# Design Review: an Antibody Fv Against a Eubacteriales DUF3224 Domain-Containing Protein

Target, a DUF3224 domain-containing protein from Eubacteriales: MDGTFHVTLGTPIGPQRGTITFVDNNGSLSGTIRAMGETNDFTGSSNGNTFRISGVLNAGFLRIRYTAQGTVSGNTLRGTATTSAGVFQMSGTKTG

Starting antibody Fv, heavy chain (HC) and light chain (LC), each numbered sequentially: VH: QVQLVQSGAEVKKPGSSVKVSCRASGGNFRTAIFSWVRQAPGQGLEWMGGILVAEDQTHYAQKFQGRVTITADASTSTAYMELSSLRSEDTAVYYCARHRLIPGGFFIRLHLVFEYWGQGTLVTVSS VL: AIRMTQSPSSVSASVGDRVTITCRASQSVGTALAWYQQKPGKAPKLLIYSASSLASGVPSRFSGSGSGTDFTLTISSLQPEDFATYYCQQSYSSLLTFGPGTKVDIK

This is the structural model for those sequences.
């Protein structure tokens, strides 16, 4: 599951773009999410074409844990991110 | 549609405490994020603190740290703000508000807007 | 803390006028900027979020623009119900802060 994906999160204000870089060491995932000149590190696991990652987001005064899970099929990433304050859909493609 | 209804006006003496309630209807209370904002007469809006109900995660503006307690009771769908050691300069209208989360860059940062507001509770502190 | 300023502090305007209100943040807040309308004796009401997105039910004569540190709220043709105080608010940092407000009066 190694690689960098250009991903889009659907939002009420339109699509939000970023990248996810996975480093897969025998099913143990780590990596970064990068958007708007900022980065966010995560850890997780993979099993075949599926992944599960977690990290922490800032939301104004809050620090919110998230879990994201989904699949990578060929160059296509699909998944959901779940927080205690909402669930978000995401999609992306691997480029370059 | 979310509606927020606050408890009635209160008159308090210096040194005492006040606890304002904010009953929510509509939406999902367990996933809600609430804040308390006050407005002194003729003045602007001042954020006091907030709570993520699901995690009981509270945060307070430094100005109010040690005097304010924000809580939520999911069984009654009610958020509370208690302010202690009251002074005359605490005379204000106290609002509860429910936040909407806005993605501000793919899971790097979310930001909060005050989407729904209660009607306000006037707290008058006088000797 | 991110300090917010607004200009002007007040404006007297007539129905039909174009009114422009500016908000400045002491450091970049990206697009994490909202605008609220408050009428006397009432709670604030959300007008604009994410600098430029209209909240549900807000008339199209309201618009917002800007990013980073400088933001503008524009009312293209002032209506009688628009006489109110307008506040900007940033939610980029952990301490949510409002601007001091801009009062829009009739005359």
């Amino acid at each position: 599951m190694d690689g960098t994906f250009h991903v889009t999160l659907g939002t009420p204000i339109g699509p939000q773009r970023g990248t996810i870089t996975f480093v897969d060491n025998n099913g143990s995932l780590s990596g970064t999410i990068r958007a708007m000149g900022e980065t966010n590190d995560f850890t997780g696991s993979s099993n075949g074409n599926t992944f599960r990652i977690s990290g922490v987001l800032n939301a104004g005064f809050l620090r919110i844990r998230y879990t994201a899970q989904g699949t990578v099929s060929g160059n296509t990433l699909r998944g959901t991110a779940t927080t205690s304050a909402g669930v978000f859909q995401m999609s992306g493609t691997k480029t370059g | 549609q979310v509606q927020l209804v606050q408890s009635g006006a209160e008159v308090k003496k210096p040194g005492s405490s006040v606890k304002v309630s904010c009953r929510a209807s509509g939406g999902n209370f367990r996933t809600a994020i609430f804040s308390w904002v006050r407005q002194a007469p003729g003045q602007g809006l001042e954020w006091m603190g907030g709570i993520l109900v699901a995690e009981d995660q509270t945060h307070y503006a430094q100005k109010f740290q040690g005097r304010v307690t924000i809580t939520a009771d999911a069984s009654t769908s009610t958020a509370y703000m208690e302010l202690s050691s009251l002074r005359s300069e605490d005379t204000a209208v106290y609002y509860c508000a429910r936040h909407r989360l806005i993605p501000g860059g793919f899971f790097i940062r979310l930001h909060l807007v005050f989407e729904y507001w209660g009607q306000g509770t006037l707290v008058t502190v006088s000797s | 803390a991110i300090r917010m300023t607004q200009s002007p502090s007040s404006v007297s305007a007539s129905v039909g006028d174009r009114v422009t209100i500016t908000c400045r943040a002491s450091q970049s807040v990206g697009t994490a900027l909202a605008w609220y309308q408050q009428k006397p004796g009432k709670a604030p009401k959300l007008l604009i979020y994410s600098a430029s997105s209209l909240a549900s039910g807000v008339p199209s004569r309201f618009s917002g623009s800007g990013s980073g540190t400088d933001f503008t709220l524009t009312i293209s043709s002032l209506q009688p119900e628009d006489f109110a105080t307008y506040y900007c608010q940033q939610s980029y940092s952990s301490l949510l802060t409002f601007g001091p407000g801009t009062k829009v009066d009739i005359k």

Every structure and every binding effect described here was computed; none was measured in a laboratory.

1. Looking at HC Gly50Arg with LC Leu96Tyr, the predicted binding verdict was strongly unfavorable, and the starting design stayed the running best. HC Gly50, in CDR-H2, had only grazed target Phe61, while LC Leu96, in CDR-L3, had packed against the same residue. With Arg and Tyr in place, the model could not settle on a reliable arrangement, so no new contacts can be read for either. Both mutations added bulk near Phe61, which may have crowded the interface, but the pair cannot be separated.

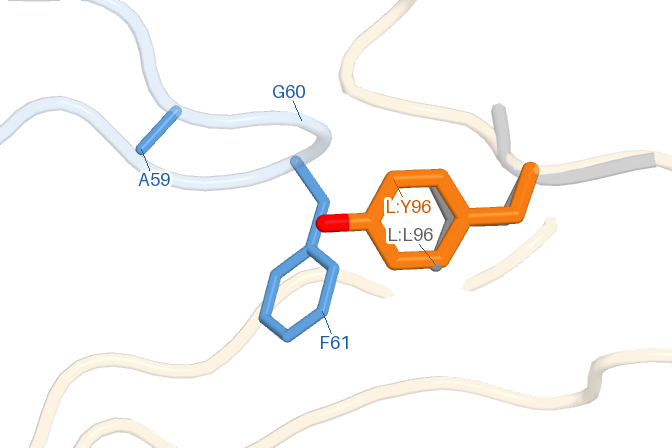
Close-up of LC Leu96Tyr near target Ala59, Gly60 and Phe61, with the old side chain gray, the new one orange and the target blue. In every panel, a dashed line is a polar contact in that particular model; the description keeps to bonds found in a majority of the models.

2. Entry for the HC Pro103Met, LC Tyr92Ala mutant. Predicted verdict: equivalent binder. Neither mutation was carried forward. HC Pro103, in CDR-H3, packed on target Phe88, and Met103 did the same, plausibly because both side chains are nonpolar. LC Tyr92, in CDR-L3, had hydrogen-bonded to target Glu38; Ala92 could not, and made no lasting contact. The loss of that bond went without a visible penalty here, though a small gain at one position could have hidden a small loss at the other.

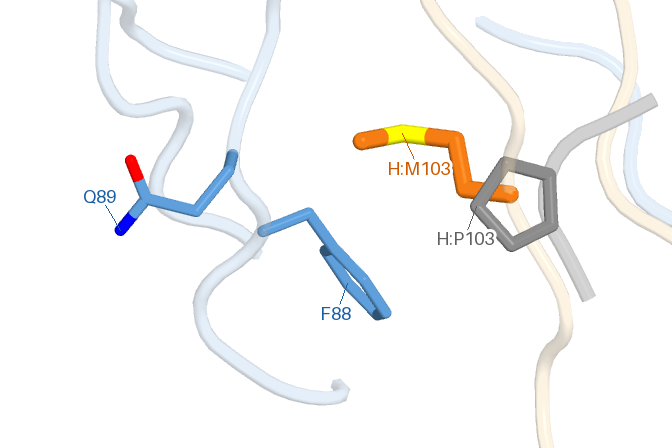
Close-up of HC Pro103Met near target Phe88 and Gln89.

3. Re: HC Gly50Phe, HC Gly104Pro and HC Leu112Phe together. The mutant was predicted to bind the target more loosely, and the running best was kept. In CDR-H2, Phe50 packed on target Phe61 and Leu62, where Gly50 had made only slight contact. In CDR-H3, Pro104 gained target Met36, while Phe112 kept Phe61 and picked up Leu62 but gave up Ala59 and Gly60. The antibody also sat differently on the target. More aromatic surface therefore did not bring better predicted binding, perhaps because the added bulk forced the shift; the three mutations cannot be told apart.

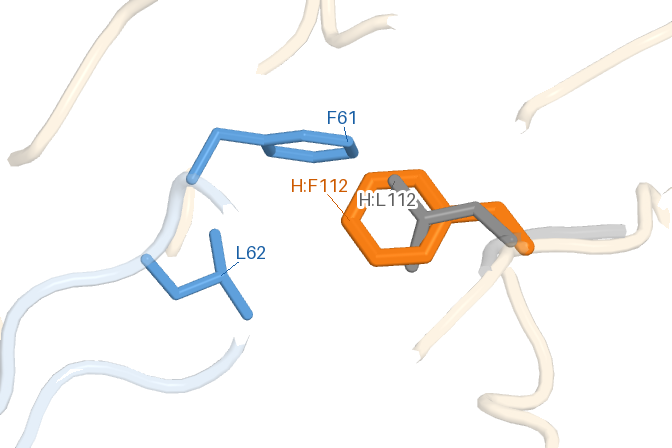
Close-up of HC Leu112Phe near target Phe61 and Leu62.

4. In the HC Phe107Leu, LC Gly30Tyr mutant, predicted recognition of the target was improved over the running best, and both mutations were carried forward. HC Phe107, in CDR-H3, had packed on target Leu57, Ala81, Phe88 and Met90. Leu107 packed instead on Ile33, Ile53, Tyr66, Ala68 and Met90, and its backbone hydrogen-bonded to Asn40. LC Gly30, in CDR-L1, had touched nothing steadily; Tyr30 packed on Met36 and Gly37, and its side chain hydrogen-bonded to the backbone of Gly37. A smaller nonpolar side chain in the core and a new aromatic one at the edge may both have helped, but neither was tested alone.

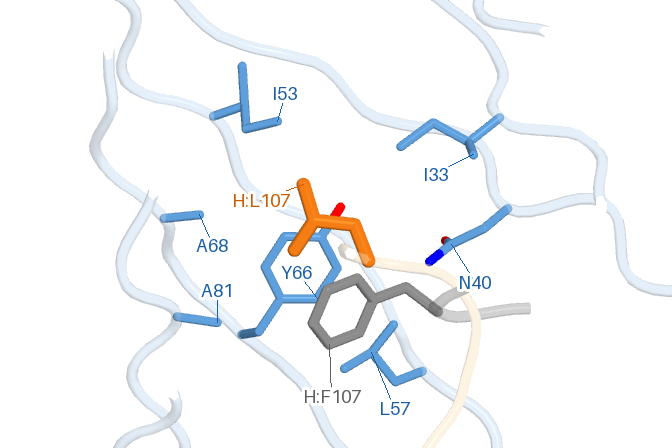
Close-up of HC Phe107Leu near target Ile33, Asn40, Ile53, Leu57, Tyr66, Ala68 and Ala81.

5. Looking at HC Arg109Tyr with LC Leu96Met, the predicted binding verdict was unfavorable, and the running best did not change. HC Arg109, in CDR-H3, had formed a salt bridge with target Glu38 and packed on Asn58. Tyr109 packed on Met36 instead. LC Met96 still packed on Phe61 and added Gly60. The likeliest reason is the lost charge pairing, since Tyr carries no positive charge to offer Glu38, although a contribution from LC Leu96Met cannot be excluded.

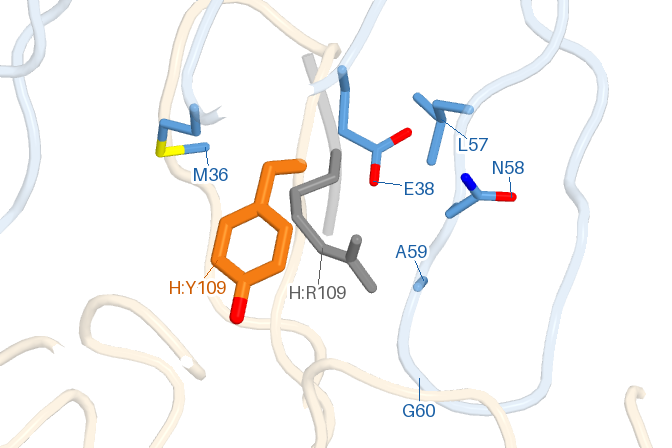
Close-up of HC Arg109Tyr near target Met36, Glu38, Leu57, Asn58, Ala59 and Gly60.

6. Entry for the HC Phe106Tyr, LC Tyr92Phe, LC Leu96Ile mutant. Predicted verdict: severely impaired binder. The running best stood. HC Phe106, in CDR-H3, had packed on target Phe51, Met90 and Ser91; Tyr106 moved to Ala35 and Met36, with a backbone hydrogen bond to Gln16. LC Tyr92 had used its side chain to hydrogen-bond to the backbone of Met36 and Gly37, which Phe92, lacking the hydroxyl, could not do. LC Ile96 still packed on Phe61. The antibody shifted as a whole. The extra hydroxyl on HC Tyr106 may have suited a largely nonpolar site poorly, but three mutations share the result.

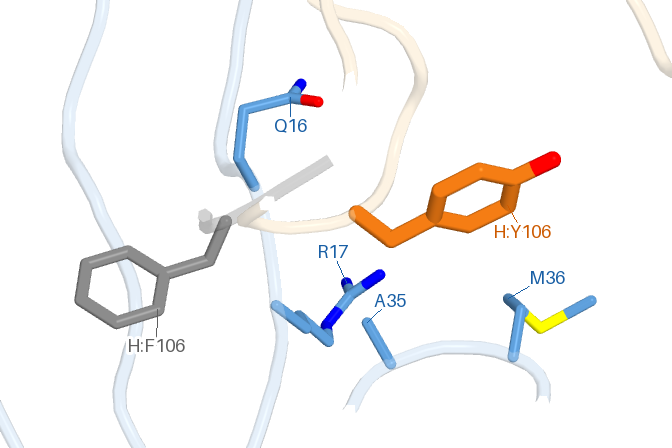
Close-up of HC Phe106Tyr near target Gln16, Arg17, Ala35 and Met36.

7. Re: HC Gly104Ile, HC Phe114Met and LC Ala32Ile together. The mutant was predicted to bind the target more tightly, and it became the running best with all three mutations. HC Gly104, in CDR-H3, had only skimmed target Thr11 and Met36; Ile104 packed firmly on Met36. HC position 114 (also CDR-H3) and LC position 32 (CDR-L1) made no steady target contact before or after. Nearby, HC Ile102 gained Ile13, and HC Pro103 gained Leu9 and Thr11. The added nonpolar side chain at HC 104 is a plausible contributor, but the other two mutations may have acted indirectly.

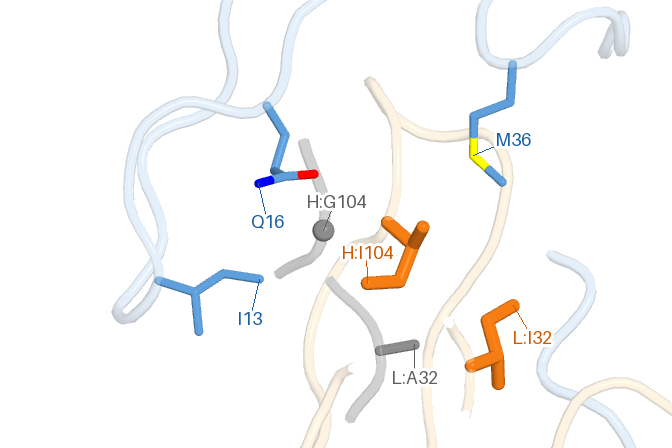
Close-up of HC Gly104Ile and LC Ala32Ile near target Ile13, Gln16 and Met36.

8. In the HC Ile104Lys, HC Ile108Pro mutant, predicted recognition of the target was far poorer than in the running best, which was retained. Both positions lie in CDR-H3. Ile104 had packed on target Met36; Lys104 left it for Pro12. Ile108 had packed on Ile33, Arg34, Ala35, Glu38 and Thr39; Pro108 kept only Ile33, added Asn40 and formed a backbone hydrogen bond with Asn58. The likely cost was a loss of nonpolar packing at both positions, with no way to divide it between them.

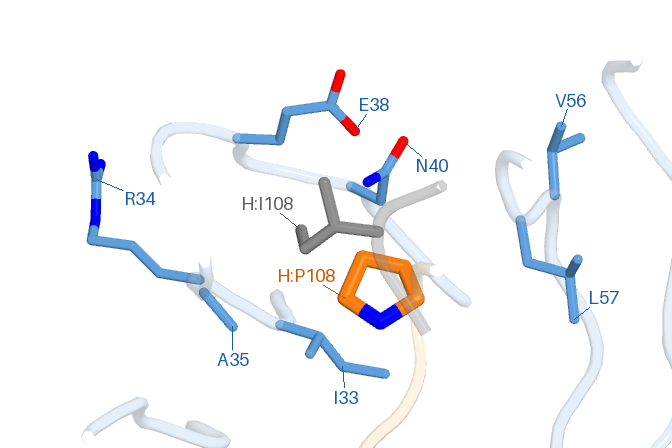
Close-up of HC Ile108Pro near target Ile33, Arg34, Ala35, Glu38, Asn40, Val56 and Leu57.

9. Looking at HC Ile108Leu with HC Arg109Ser, the predicted binding verdict was strongly unfavorable, and neither mutation was kept. Leu108 held on to target Ala35, Glu38 and Thr39 but let go of Ile33 and Arg34. Arg109 had formed a salt bridge with Glu38 and packed on Asn58; Ser109 did no more than brush Leu57 and Asn58. Ser is short and uncharged, so the missing salt bridge is a reasonable explanation, although the altered packing at position 108 may have added to the loss.

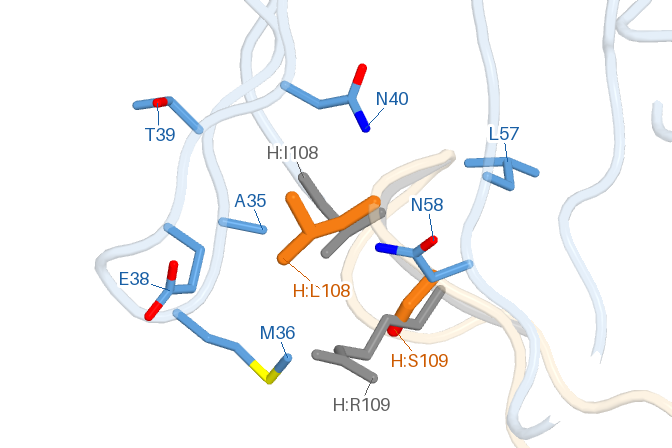
Close-up of HC Ile108Leu and HC Arg109Ser near target Ala35, Met36, Glu38, Thr39, Asn40, Leu57 and Asn58.

10. Entry for the HC Ile104Gly, LC Tyr30Gly mutant. Predicted verdict: impaired binder. The running best kept both Ile104 and Tyr30. HC Ile104 had packed on target Met36, and Gly104 retained only faint contact with Ile13, Gln16 and Met36. LC Tyr30 had packed on Met36 and hydrogen-bonded to Glu38; Gly30 made no lasting contact. Two side chains that covered Met36 were thus removed at once, which probably weakened the packing there, though their separate shares are unknown.

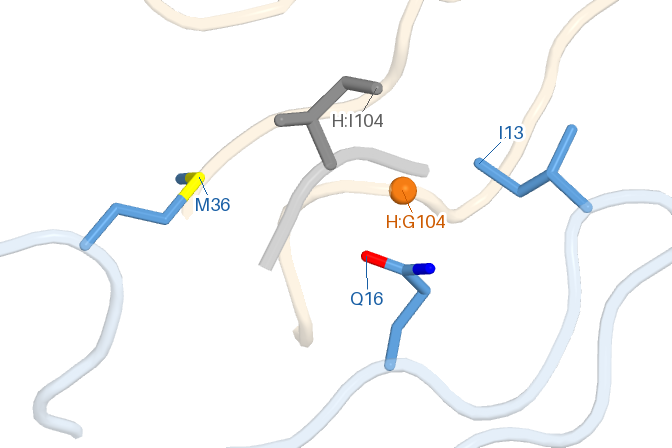
Close-up of HC Ile104Gly near target Ile13, Gln16 and Met36.

11. Re: HC Leu52Glu with HC Thr58Ile. The mutant was predicted to bind the target more tightly, and it became the running best with both mutations. Both positions are in CDR-H2. Leu52 had packed on target Leu62, and Glu52 did too; position 58 made no steady contact with either residue. Elsewhere, HC Phe106 gained packing and a backbone hydrogen bond with Arg17, while HC Glu55 lost its hydrogen bond to Ser84. The contacts at the mutated positions do not explain the gain, and the two mutations were not separated.

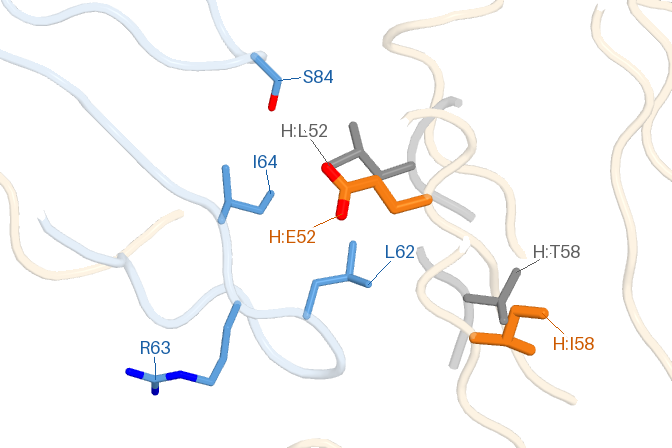
Close-up of HC Leu52Glu and HC Thr58Ile near target Leu62, Arg63, Ile64 and Ser84.

12. In the HC Ser35Asp, HC Ile108Met, HC Leu110Arg mutant, predicted recognition of the target was far poorer than in the running best, which remained in place. HC Ser35, in CDR-H1, had only slight contact with target Phe61. In CDR-H3, Ile108 had packed on Ala35, Met36, Glu38, Thr39 and Asn40, and Leu110 on Leu57, Ala59 and Ile64, with a backbone hydrogen bond to Asn58. The mutant gave no dependable bound arrangement. Placing a charged Arg where Leu110 met nonpolar residues is a likely problem, but the blame cannot be assigned to one mutation.

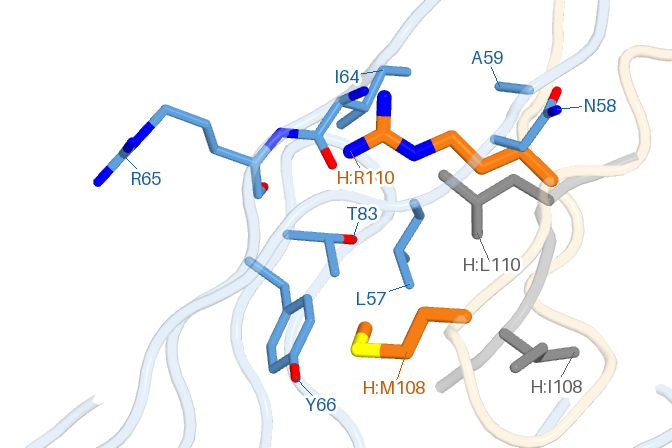
Close-up of HC Ile108Met and HC Leu110Arg near target Leu57, Asn58, Ala59, Ile64, Arg65, Tyr66 and Thr83.

13. Looking at HC Ile104Tyr, HC Leu107Val and LC Ser53Lys, the predicted binding verdict was strongly unfavorable, and none was carried forward. HC Tyr104 still packed on target Met36. HC Val107 kept Ile33 and Tyr66 but lost Ala81, as might be expected of a shorter side chain. LC Lys53, in CDR-L2, packed on Ile13, which Ser53 had only grazed. HC Phe106 also lost its backbone hydrogen bond with Arg17. These changes look modest beside so large a predicted loss, and its source remains unclear.

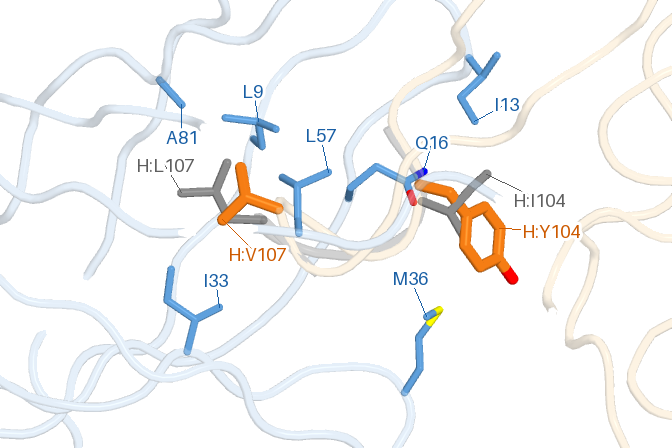
Close-up of HC Ile104Tyr and HC Leu107Val near target Leu9, Ile13, Gln16, Ile33, Met36, Leu57 and Ala81.

14. Entry for the HC Leu107Phe, LC Ser53Gly mutant. Predicted verdict: severely impaired binder. The running best kept Leu107 and Ser53. HC Phe107 held target Ile33, Tyr66 and Ala81 and added Ala68 and Met90, while LC Gly53 touched Ile13 as lightly as Ser53 had. Yet HC Ile102 lost Ile13, and HC Pro103 lost Leu9 and Thr11. The larger Phe may have displaced its neighbors, but the contacts alone do not settle the matter.

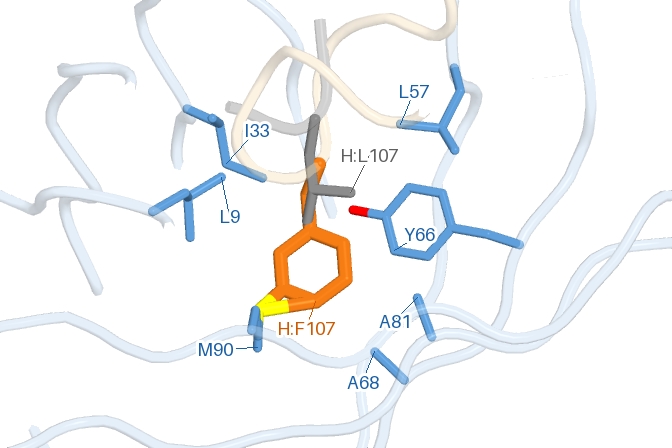
Close-up of HC Leu107Phe near target Leu9, Ile33, Leu57, Tyr66, Ala68, Ala81 and Met90.

15. Re: HC Glu52Asp with LC Ser93Leu. The mutant was predicted to bind the target just like the running best, which was left unchanged. HC Asp52 packed on target Leu62 as Glu52 had, and the two share the same negative charge, which may be why the swap was tolerated. In CDR-L3, LC Leu93 had the same slight contact with Gly60 and Phe61 as Ser93, and neighboring LC Ser91 gained a backbone hydrogen bond with Gly60.

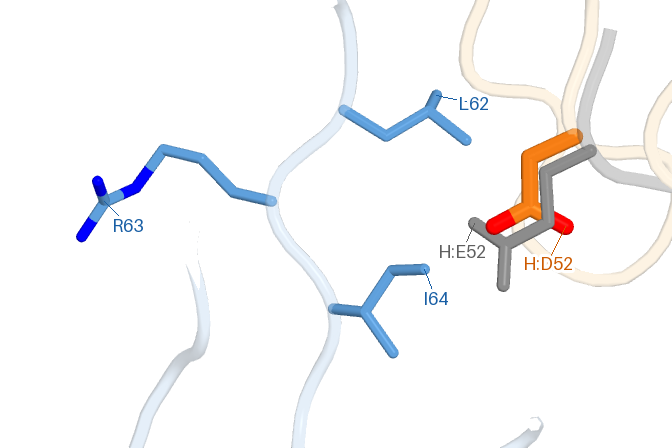
Close-up of HC Glu52Asp near target Leu62, Arg63 and Ile64.

16. In the HC Gln57Tyr, HC Phe106Leu, LC Ser53Leu mutant, predicted recognition of the target was far poorer than in the running best, which was kept. HC Gln57, in CDR-H2, had packed on target Leu62 and used its side chain to hydrogen-bond to the backbone of Arg63; Tyr57 kept only the packing. HC Phe106 had packed on Val7, Thr8, Leu9, Arg17, Ile33 and Met90, with a backbone hydrogen bond to Arg17. Leu106 kept Val7 and Ile33, added Gly18 and Ile20, and lost the rest. LC Leu53 packed on Ile13. The smaller, non-aromatic Leu106 probably filled its site less well, but the loss of the Gln57 bond may also have counted.

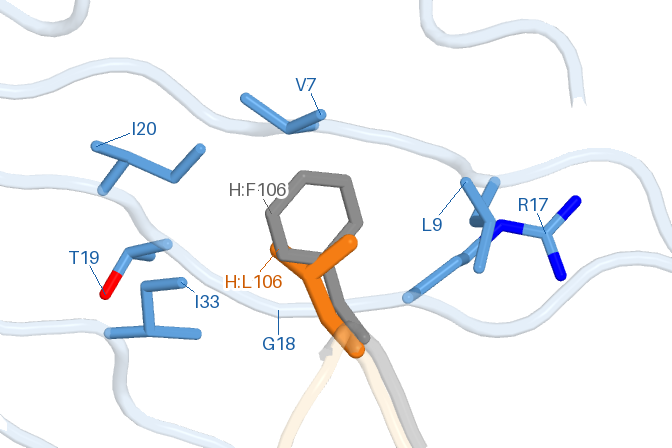
Close-up of HC Phe106Leu near target Val7, Leu9, Arg17, Gly18, Thr19, Ile20 and Ile33.

17. Looking at HC Gly105Leu with LC Tyr30Val, the predicted binding verdict was unfavorable, and the running best held. HC Gly105, in CDR-H3, had made a backbone hydrogen bond to target Gln16; Leu105 lost it and packed on Glu38. LC Tyr30 had packed on Met36, whereas Val30 only brushed Glu38. HC Ile104 lost Met36 as well. The smaller Val probably covered less of the target than Tyr, though the change at HC 105 is just as plausible a cause.

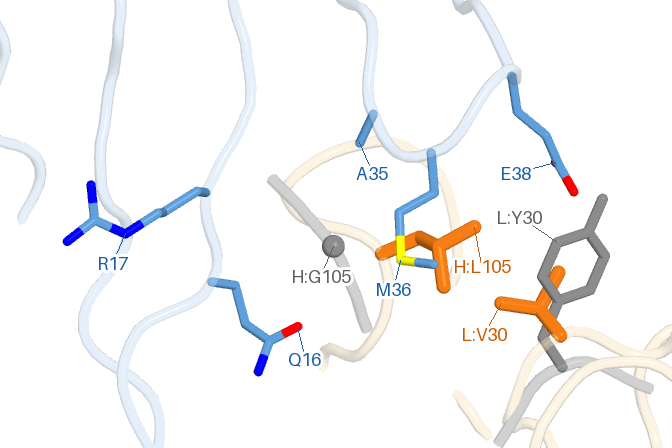
Close-up of HC Gly105Leu and LC Tyr30Val near target Gln16, Arg17, Ala35, Met36 and Glu38.

The overall best was the trial 11 mutant, predicted to bind far better than the starting design and carrying HC Leu52Glu, Thr58Ile, Gly104Ile, Phe107Leu and Phe114Met with LC Gly30Tyr and Ala32Ile: VH: QVQLVQSGAEVKKPGSSVKVSCRASGGNFRTAIFSWVRQAPGQGLEWMGGIEVAEDQIHYAQKFQGRVTITADASTSTAYMELSSLRSEDTAVYYCARHRLIPIGFLIRLHLVMEYWGQGTLVTVSS VL: AIRMTQSPSSVSASVGDRVTITCRASQSVYTILAWYQQKPGKAPKLLIYSASSLASGVPSRFSGSGSGTDFTLTISSLQPEDFATYYCQQSYSSLLTFGPGTKVDIK

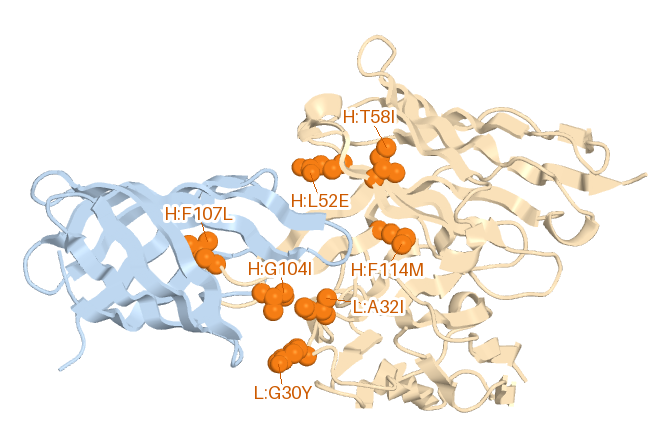
The whole final complex, with the target pale blue, the antibody pale orange and the side chains that differ from the start shown as orange spheres.

What this target wants from a binder, as far as the predictions favor anything, is a largely nonpolar CDR-H3 with one well-placed positive charge. HC Phe106 sat among target Val7, Leu9, Ile33 and Met90, and the predictions favored Phe over Tyr or Leu. At HC 107 they favored Leu over Phe or Val, so size seems to matter in both directions. HC Ile108 was preferred to Pro, Leu and Met, and HC Leu110 to Arg. HC Ile104, over Met36, was preferred to Gly, Lys and Tyr. HC Arg109 paired with Glu38, and both uncharged replacements came with predicted losses.

Around that core, the predictions favored keeping Gly at HC 105, Gln at HC 57, Leu at HC 112 and, on the light chain, Tyr at 30 and Leu at 96 against Phe61. An acidic residue at HC 52 was accepted as either Glu or Asp, for reasons the contacts do not show. HC Pro103 and LC Tyr92 seemed more forgiving when changed together to Met and Ala.

The predictions advise against bulk at HC 50, charge at HC 110 and the loss of charge at HC 109. Every one of these lessons comes from mutations made in combination, so each is a lead to test singly rather than a settled rule.